# Designing an antibody Fv against bacterial 8-oxo-dGTP diphosphatase

The starting design is an antibody Fv modelled against bacterial 8-oxo-dGTP diphosphatase, lying across a loop, the helix that follows it and nearby strands. All structures and binding outcomes here are computed rather than measured.

Target sequence: MSHSTSSLPNAGNCTARHLHVTCAIIERSGLVLAARRGPAMSMAGKWEFPGGKIEAGETATDCLRRELMEELTISARIGPALTPHTHHYSGILTVTLHPFLCTIEAGEPLAHEHDHLLWLPPAELAALDWAAADLPVLAEYLARR

Starting design: VH: EVQLEQSGAELMKPGASVKISCKATGYIPDISGFEWIKQRPGHSLEWIGEINEQFDEIYYNEKVKGKVTFTADASSNTAYMQLSSLTSEDSAVYYCARLTEDFQYWGQGTTLTVSS VL: DIELTQSPATLSVTPGDSVSLSCRASQSIKIRLHWYQQKSHESPRLLIKYAFERLSGIPSRFSGSGSGTDFTLSINSVETEDFGVYFCQQVKDVPLTFGGGTKLDIK

Predicted structure:
């Protein structure tokens, strides 16, 4: 597993890092949105549920709503959370994904950094080449359907 | 409803230390931290930092490095801010605040007066 | 640090007037700007988050707009309860910073 050079929090320690990231399982008309990471992103070409790092001064759900507006130009209703899943990239980087079921209130998804968006039935999601951190989230989502 | 209750006003001498508390009561349905904000009379608001006890993360404004220490007690849902080596520049109202999905809740403020 | 410049410093109006308060960031903060109201001897009150999201219970006469570096808080038909100081805050980078405020006074 390769590690990425992610941004650092202002905690004054550069050794071990634990990032908390939101992600959205966006449902519309029986389909689920998957986003492919663009060439300027780490793990380029891998598929993920869109979201972003939770920053100082915001809640998890505010973060996700903000990220969906910034990344996809959509206004989303943030629904129930799924189980947070922790992924260990390296001896110095750990990421916990905080997944939420979401629906779109306004706008049509338009990617700004992702290079491809797909709406797929749940049954077809597993065929995509998912980022490793997203796999437990996908598995939980599929198991609960 | 969420409420933030801060400790009472403090009158301190230069060079002393003081610890201000902020107790959260009520239901907090989202992941959030405790923000600390300073306001001197006639001045704008100044962000001091944040302690997120849920993620074990602490952020300080660089301007307060070495002056301020945050701690929290998750069992009592209480955050603390300690100010050390007090000077007259530390005289201000200090607020704690906590975001939730629909609301932001603020403590009532703690007035700190540092005089010789 | 990201600086926020608010203008005007003071705005004198008659109840019923419509007003716009400006906040400018020293660099792009995308939509990561909050607006607060503070009345004398009170804690600040969050009105608008992320440039345009009005919080529950905030009257519809308040609205926010802008992105990047230029942001506006609009108050349509100012009411007597609206007088006080308004602050913007950026939430893109630590340290989170506030503008200097705009005082909304009765004319």
């Amino acid at each position: 597993m390769s590690h990425s050079t992610s941004s650092l929090p202002n905690a004054g320690n550069c050794t071990a890092r634990h990032l908390h990231v939101t992600c959205a399982i966006i449902e519309r008309s029986g389909l689920v949105l998957a986003a492919r990471r663009g060439p300027a992103m780490s793990m380029a070409g891998k598929w993920e549920f869109p979201g972003g790092k939770i920053e100082a001064g915001e809640t998890a759900t505010d973060c996700l709503r903000r990220e969906l507006m910034e990344e996809l130009t959509i206004s989303a209703r943030i629904g129930p959370a799924l189980t947070p899943h922790t992924h260990h990239y390296s001896g110095i980087l750990t990421v916990t994904l905080h997944p939420f079921l979401c629906t779109i209130e306004a706008g049509e998804p338009l990617a700004h950094e992702h290079d491809h968006l797909l709406w797929l039935p749940p049954a077809e999601l597993a065929a995509l080449d998912w980022a490793a951190a997203d796999l437990p989230v996908l598995a939980e989502y599929l198991a609960r359907r | 409803e969420v409420q933030l209750e801060q400790s009472g006003a403090e009158l301190m001498k230069p060079g002393a230390s003081v610890k201000i508390s902020c107790k959260a009561t009520g239901y907090i349905p989202d992941i959030s931290g405790f923000e600390w904000i300073k306001q001197r009379p006639g001045h704008s608001l100044e962000w001091i930092g944040e302690i997120n006890e849920q993620f074990d993360e602490i952020y300080y404004n660089e301007k307060v490095k070495g002056k301020v220490t945050f701690t929290a007690d998750a069992s009592s849902n209480t955050a603390y801010m300690q100010l050390s080596s007090l000077t007259s520049e530390d005289s201000a109202v200090y607020y704690c605040a906590r975001l939730t999905e629909d609301f932001q809740y603020w403590g009532q403020g703690t007035t700190l007066t540092v005089s010789s | 640090d990201i600086e926020l410049t608010q203008s005007p410093a003071t705005l004198s109006v008659t109840p019923g007037d419509s007003v716009s308060l400006s906040c400018r960031a020293s660099q792009s903060i995308k939509i990561r700007l909050h607006w607060y109201q503070q009345k004398s001897h009170e804690s600040p009150r969050l009105l608008i988050k992320y440039a345009f999201e009005r919080l529950s219970g905030i009257p519809s006469r308040f609205s926010g707009s802008g992105s990047g570096t230029d942001f506006t808080l609009s108050i349509n038909s100012v009411e007597t309860e609206d007088f006080g100081v308004y602050f913007c805050q950026q939430v893109k980078d630590v340290p989170l910073t506030f503008g200097g405020g705009t005082k909304l006074d009765i004319k």

Binder residues carry H: or L: for the heavy or light chain and are numbered sequentially along each; target residues have no prefix. The heavy chain covers the loop from Ile54 to Thr59, with H:Phe55 resting against His20, Ile54 and His98. The light chain meets the helix, where Met69 lies among the charged Asp62, Arg65, Arg66 and Glu70. Each step is compared with the reference, the best design so far.

1. Which binds more tightly, the starting design or a variant with arginine in place of H:Glu57 and phenylalanine in place of L:Leu96? The variant is predicted to, and it becomes the reference. In CDR-H2, the glutamate only grazes His18 and His20, whereas the arginine donates hydrogen bonds to the backbone of Ile54 and Glu55. In CDR-L3, the larger phenylalanine settles against Ala56, which leucine hardly reaches. H:Ser32 and H:Glu35 also close in on Gly57. A snugger hold on the loop may explain the gain, though neither replacement can be credited alone.

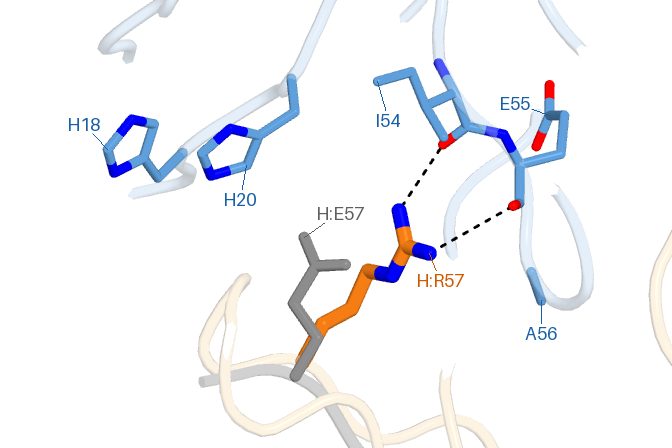
Arginine in place of H:Glu57 is shown near His18, His20, Ile54 and Glu55, with the old side chain gray, the new one orange and target residues blue. Only one of the repeated predictions is pictured each time, with dashes for its possible hydrogen bonds; the text goes by what most predictions agree on, which may be fewer bonds.

2. Would lysine in place of H:Arg57, tryptophan in place of L:Phe52 and threonine in place of L:Phe96 hurt the binder's grip? No, they are predicted to improve it, and all three pass into the reference. The lysine hydrogen-bonds to the backbone of His18 instead of the loop. In CDR-L2, tryptophan keeps the contact with Met69 and offers it a broader ring. Threonine has no lasting contact, and H:Ser32 and H:Glu35 loosen from Gly57. With these losses, the contacts do not readily explain the gain.

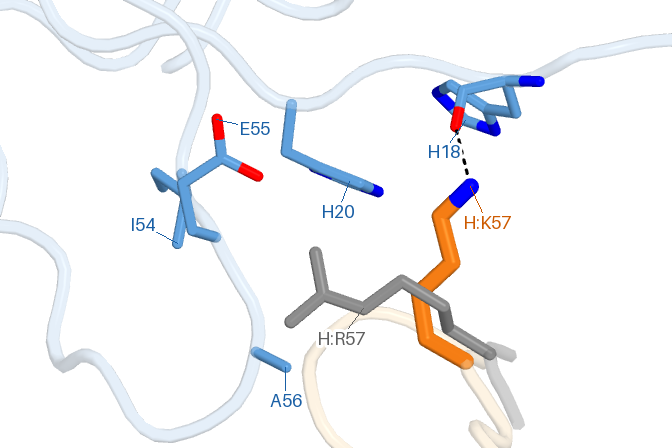
Lysine in place of H:Arg57 is shown with His18, His20, Ile54 and Glu55.

3. If the reference acquires histidine in place of H:Phe55 and tyrosine in place of L:Trp52, which way does binding move? Downward, by prediction, so the reference stands. Histidine in CDR-H2 still meets His20 and Ile54 but loses His98, and tyrosine has no stable hold on Met69. Both new rings are smaller and more polar, so they may cover these surfaces less well.

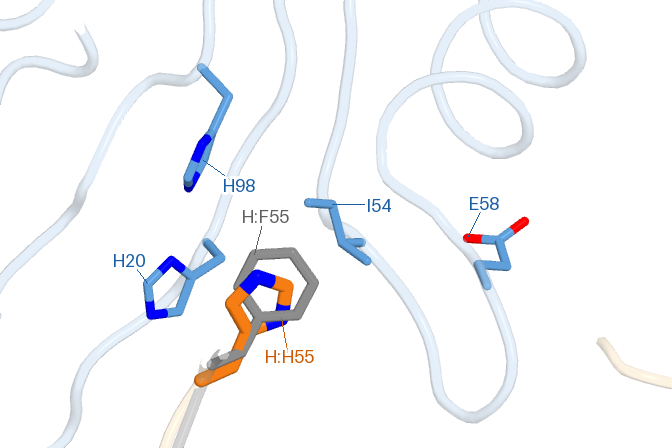
Histidine in place of H:Phe55 is shown with His20, Ile54 and His98.

4. Do tyrosine in place of H:Phe55 and threonine in place of H:Tyr59 weaken or strengthen the grip? They greatly weaken the predicted grip and are dropped. The new tyrosine keeps the phenylalanine's partners, but the short threonine, also in CDR-H2, gives up Ala56, and H:Lys57 loses its bond to His18. The cost could come from those losses or from accommodating a hydroxyl where a nonpolar ring fits.

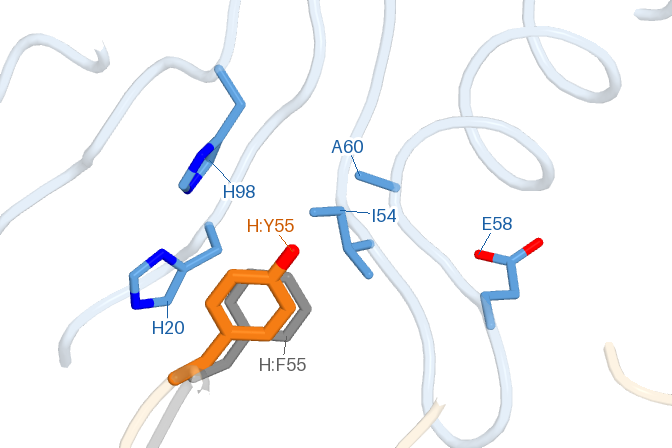
Tyrosine in place of H:Phe55 is shown with His20, Ile54 and His98.

5. Would tryptophan in place of L:Arg32 and aspartate in place of L:Tyr50 make the binder better? Probably not; predicted binding is far worse, and neither is kept. In the reference, the CDR-L1 arginine forms salt bridges with Glu55, Glu67 and Glu70, while the CDR-L2 tyrosine hydrogen-bonds to Glu58 and lies against Asp62 and Arg66. The variant cannot be placed reliably, so its contacts are unknown. Removing a positive charge and adding a negative one probably suits this acidic surface poorly.

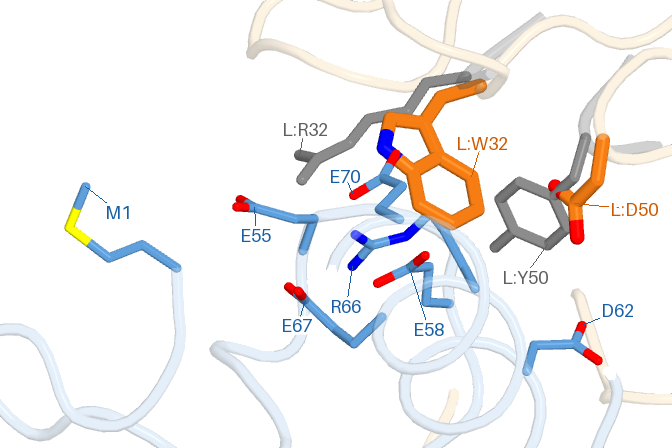
Tryptophan in place of L:Arg32 and aspartate in place of L:Tyr50 are overlaid on the reference pose near Glu55, Glu58, Asp62, Glu67 and Glu70.

6. Which holds the target more tightly, the reference or a variant with alanine in place of H:Ser32, leucine in place of H:Phe55 and phenylalanine in place of H:Tyr59? The reference does, by a wide predicted margin. Alanine in CDR-H1, like serine, only skims the loop, and phenylalanine preserves the Ala56 contact. Leucine keeps His20 and Ile54 and adds a backbone hydrogen bond to His20, but loses His98, which H:Ile31 now touches. H:Asp30 gains a bond to the Thr61 backbone. Losing the aromatic ring at H:55 may matter, but the contacts do not account for so large a drop.

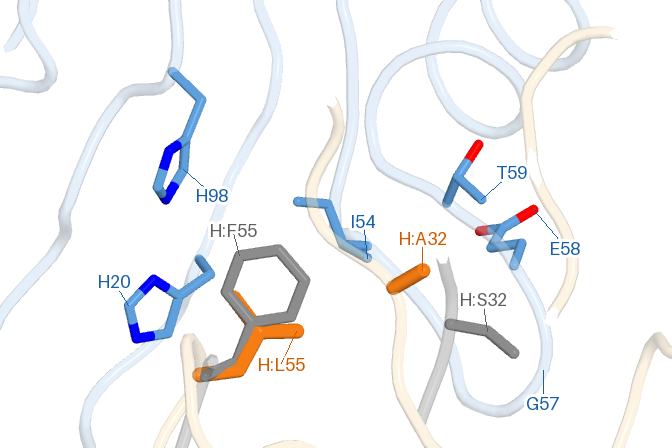
Leucine in place of H:Phe55 and alanine in place of H:Ser32 are shown with His20, Ile54, Thr59 and His98.

7. Would alanine in place of H:Asp30, aspartate in place of L:Ile31 and isoleucine in place of L:Lys49 hurt the grip? Yes, predicted binding weakens sharply, and the reference stays. There, H:Asp30 in CDR-H1 hydrogen-bonds to Thr61, L:Ile31 in CDR-L1 nestles against Arg66, Met69 and Glu70, and the framework residue L:Lys49 forms a salt bridge with Asp62. No dependable pose emerges for the variant. Its nonpolar side chains cannot supply those polar bonds, and its new aspartate may repel Glu70.

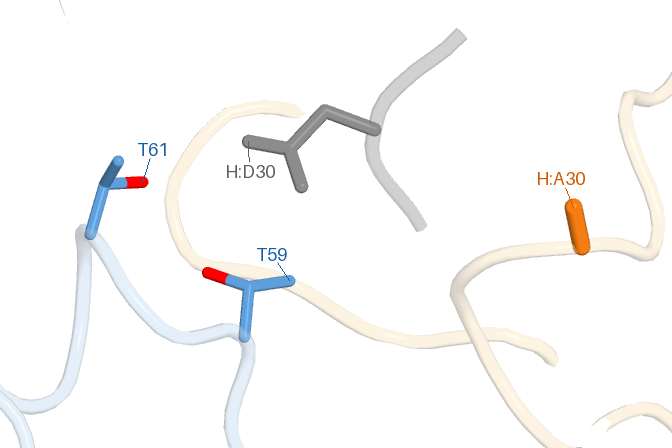
Alanine in place of H:Asp30 is overlaid on the reference pose beside Thr59 and Thr61.

8. Suppose the reference takes arginine in place of H:Glu35, phenylalanine in place of L:Ile31 and alanine in place of L:Lys49: where does binding go? Steeply downward in the prediction, so none is retained. H:Glu35 in CDR-H1 only brushes Gly57, while the other two positions hold the helix. The variant's placement is uncertain, but alanine cannot pair with Asp62, phenylalanine may crowd the helix, and the charge reversal may disturb the binder itself.

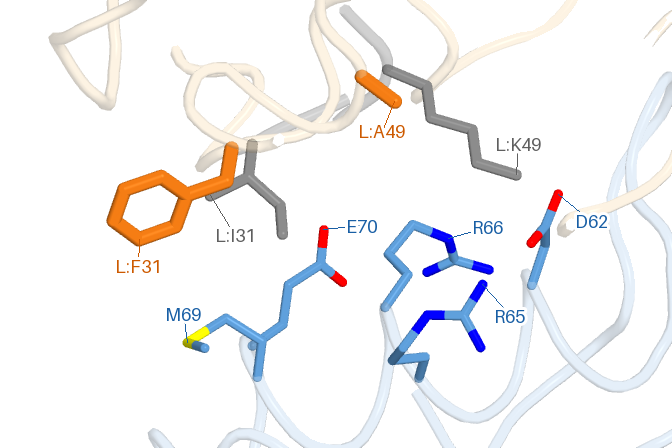
Phenylalanine in place of L:Ile31 and alanine in place of L:Lys49 are overlaid on the reference pose near Asp62, Arg66, Met69 and Glu70.

9. Is the grip weakened or strengthened by arginine in place of H:Glu101, lysine in place of L:Arg32 and tyrosine in place of L:Trp52? It is predicted to be much weaker, and the variant is set aside. In CDR-H3, a salt bridge with Arg65 gives way to a hydrogen bond with the Ile78 backbone. Lysine keeps only Glu55 of the old arginine's partners, and tyrosine lets go of Met69. The pose shifts, adding heavy-chain bonds to His20 and Thr61 while losing light-chain packing on Arg66 and Glu70. Arg65 may repel the new arginine, and lysine's compact tip may span the acidic cluster poorly.

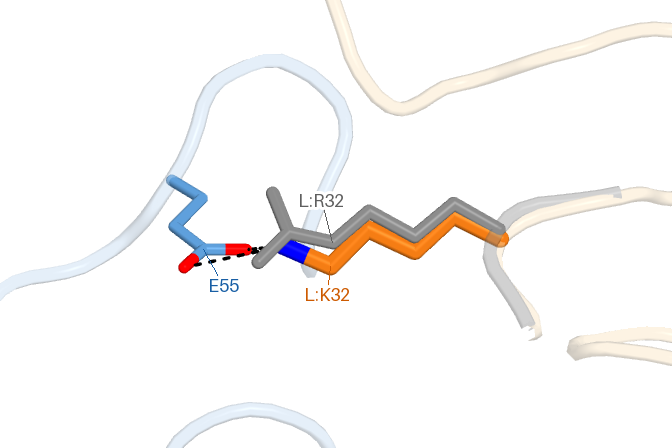
Lysine in place of L:Arg32 is shown with Glu55, the reference binder overlaid on the variant's pose.

10. Would phenylalanine in place of both H:Leu99 and L:Ile31, with leucine in place of L:Tyr50, improve the binder? Probably not; computed binding is far worse, leaving the reference unchanged. H:Leu99 in CDR-H3 lies at the fringe of Gly57, Thr59 and Asp62, while the light-chain pair sits against the helix. The variant has no trustworthy pose to inspect. Leucine cannot reproduce the tyrosine's hydrogen bond to Glu58, and either new ring may be too bulky.

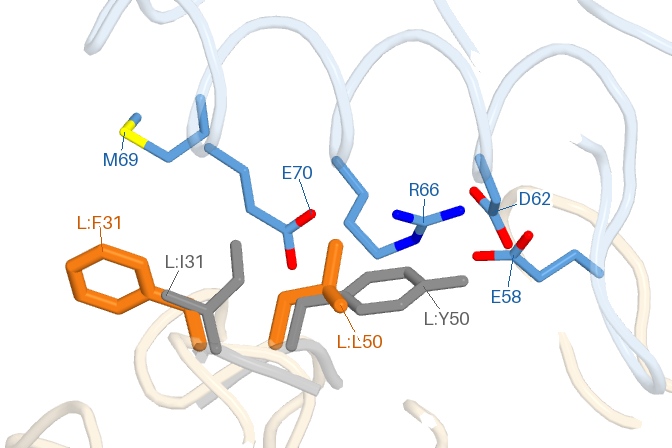
Phenylalanine in place of L:Ile31 and leucine in place of L:Tyr50 are overlaid on the reference pose near Glu58, Asp62, Arg66 and Met69.

11. Which binds better, the reference or a variant with leucine in place of H:Phe55, phenylalanine in place of L:Lys30 and proline in place of L:Val94? The reference is predicted to bind far better. The variant docks differently, with leucine leaving the His20 patch for Ile92 and Leu93. Proline in CDR-L3 lies against Ala16 to His18 and Ile92 to Thr94, whereas valine just grazes Ala56. In CDR-L1, lysine's contact with Glu70 disappears and phenylalanine finds no steady partner. The new contacts apparently fail to make up for the original arrangement.

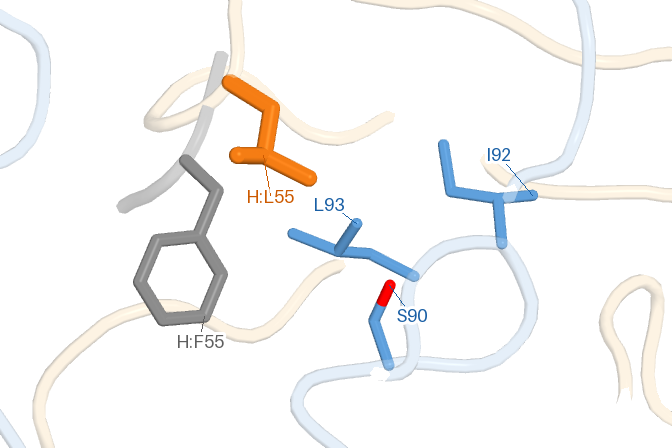
Leucine in place of H:Phe55 is shown with Ser90, Ile92 and Leu93, the reference binder overlaid on the variant's pose.

12. Would asparagine in place of H:Asp30, valine in place of H:Ile31 and proline in place of L:Tyr50 harm binding? Yes, severely in the prediction, so they are discarded. Asparagine preserves the hydrogen bond to Thr61, and valine, like isoleucine, scarcely meets Thr59. Proline loses the tyrosine's contacts with Glu58, Asp62 and Arg66 and may distort CDR-L2. That is the likeliest cause, although it is not tested alone. Easing the like-charge encounters of L:Lys49 with Arg65 and L:Glu53 with Asp62 seems not to compensate.

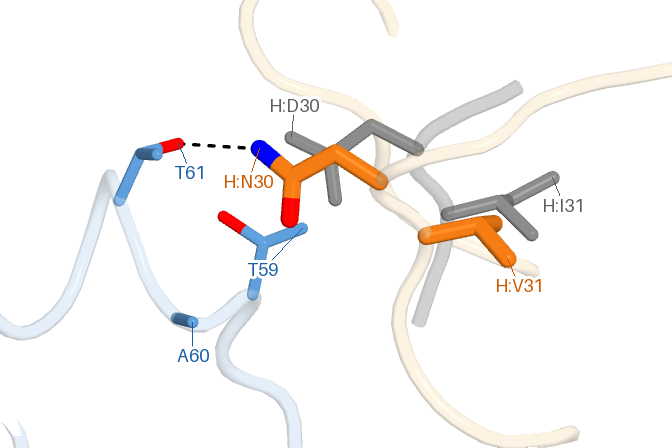
Asparagine in place of H:Asp30 and valine in place of H:Ile31 are shown with Thr59, Ala60 and Thr61.

13. With arginine in place of L:Ile31 and glutamine in place of L:Glu53, which direction would binding take? A large fall is predicted, and the reference remains. The isoleucine fits against Arg66, Met69 and Glu70, and the CDR-L2 glutamate pairs with Arg65. How the variant sits is unresolved, but neutral glutamine cannot form that salt bridge, and arginine may be too long or be repelled by Arg66.

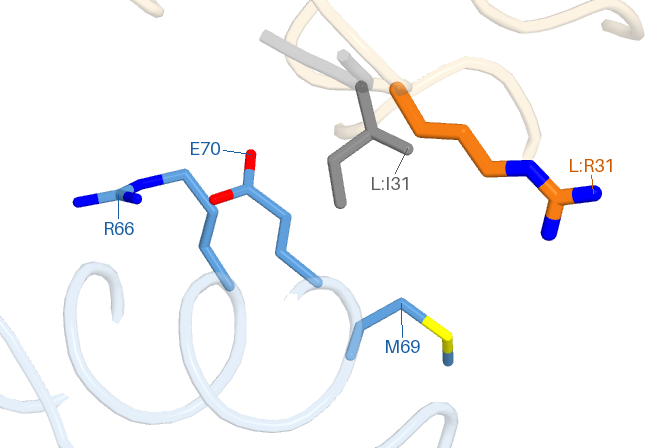
Arginine in place of L:Ile31 is overlaid on the reference pose beside Arg66, Met69 and Glu70.

14. Do aspartate in place of H:Glu50, arginine in place of H:Tyr59 and aspartate in place of L:Lys30 loosen or tighten the grip? They loosen the modelled grip greatly and are not adopted. In the reference, H:Glu50 in CDR-H2 hydrogen-bonds to the Gly57 backbone, H:Tyr59 covers Ala56 and L:Lys30 touches Glu70. The variant's contacts cannot be read with confidence. The shorter acid may miss Gly57, arginine may cover Ala56 poorly, and L:Asp30 may repel Glu70.

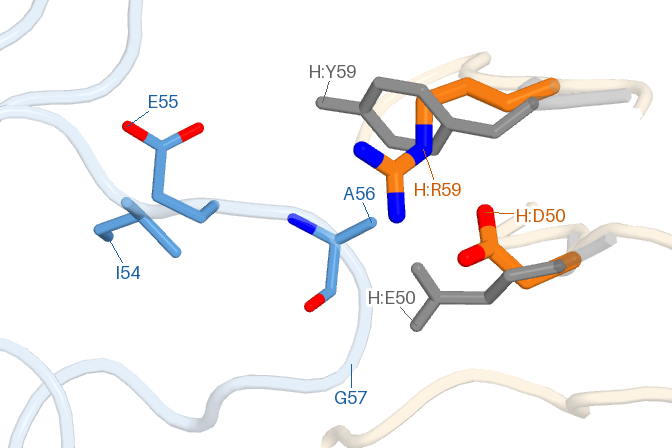
Arginine in place of H:Tyr59 and aspartate in place of H:Glu50 are overlaid on the reference pose near Ile54, Glu55, Ala56 and Gly57.

The best design overall comes from step 2, with lysine in place of H:Glu57, tryptophan in place of L:Phe52 and threonine in place of L:Leu96. It is predicted to bind far better than the start, with moderate confidence in its modelled interface.

Final design: VH: EVQLEQSGAELMKPGASVKISCKATGYIPDISGFEWIKQRPGHSLEWIGEINEQFDKIYYNEKVKGKVTFTADASSNTAYMQLSSLTSEDSAVYYCARLTEDFQYWGQGTTLTVSS VL: DIELTQSPATLSVTPGDSVSLSCRASQSIKIRLHWYQQKSHESPRLLIKYAWERLSGIPSRFSGSGSGTDFTLSINSVETEDFGVYFCQQVKDVPTTFGGGTKLDIK

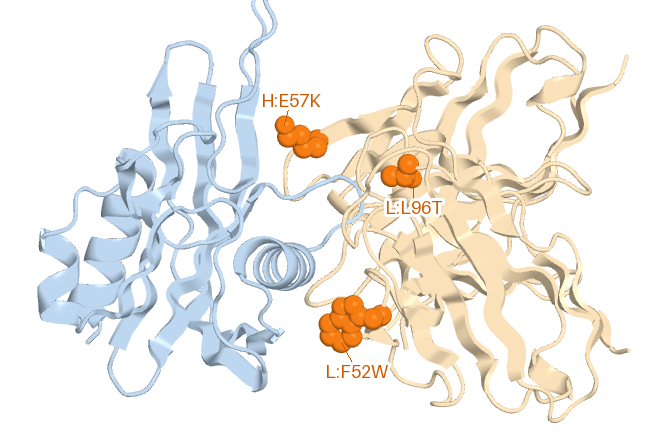
The final complex is shown with the target pale blue, the binder pale orange and the side chains that differ from the start as orange spheres.

What does this target want from a binder? Around the helix, the predictions favor matched charges: L:Arg32 for Glu55, Glu67 and Glu70, L:Lys30 beside Glu70, L:Lys49 for Asp62, and H:Glu101 and L:Glu53 for Arg65. Between these, they favor compact, nonpolar L:Ile31, broad L:Trp52 on Met69, and L:Tyr50 to both pack and bond to Glu58. On the loop and strands, they favor aromatic H:Phe55 and H:Tyr59, supported by hydrogen bonds from H:Asp30, H:Glu50 and H:Lys57.

The predictions disfavor variants that reverse or remove those matched charges, put bulk or charge at L:31, strip the ring from L:50, or make H:55 polar or aliphatic. Because every step combines replacements, each single-position preference remains an inference.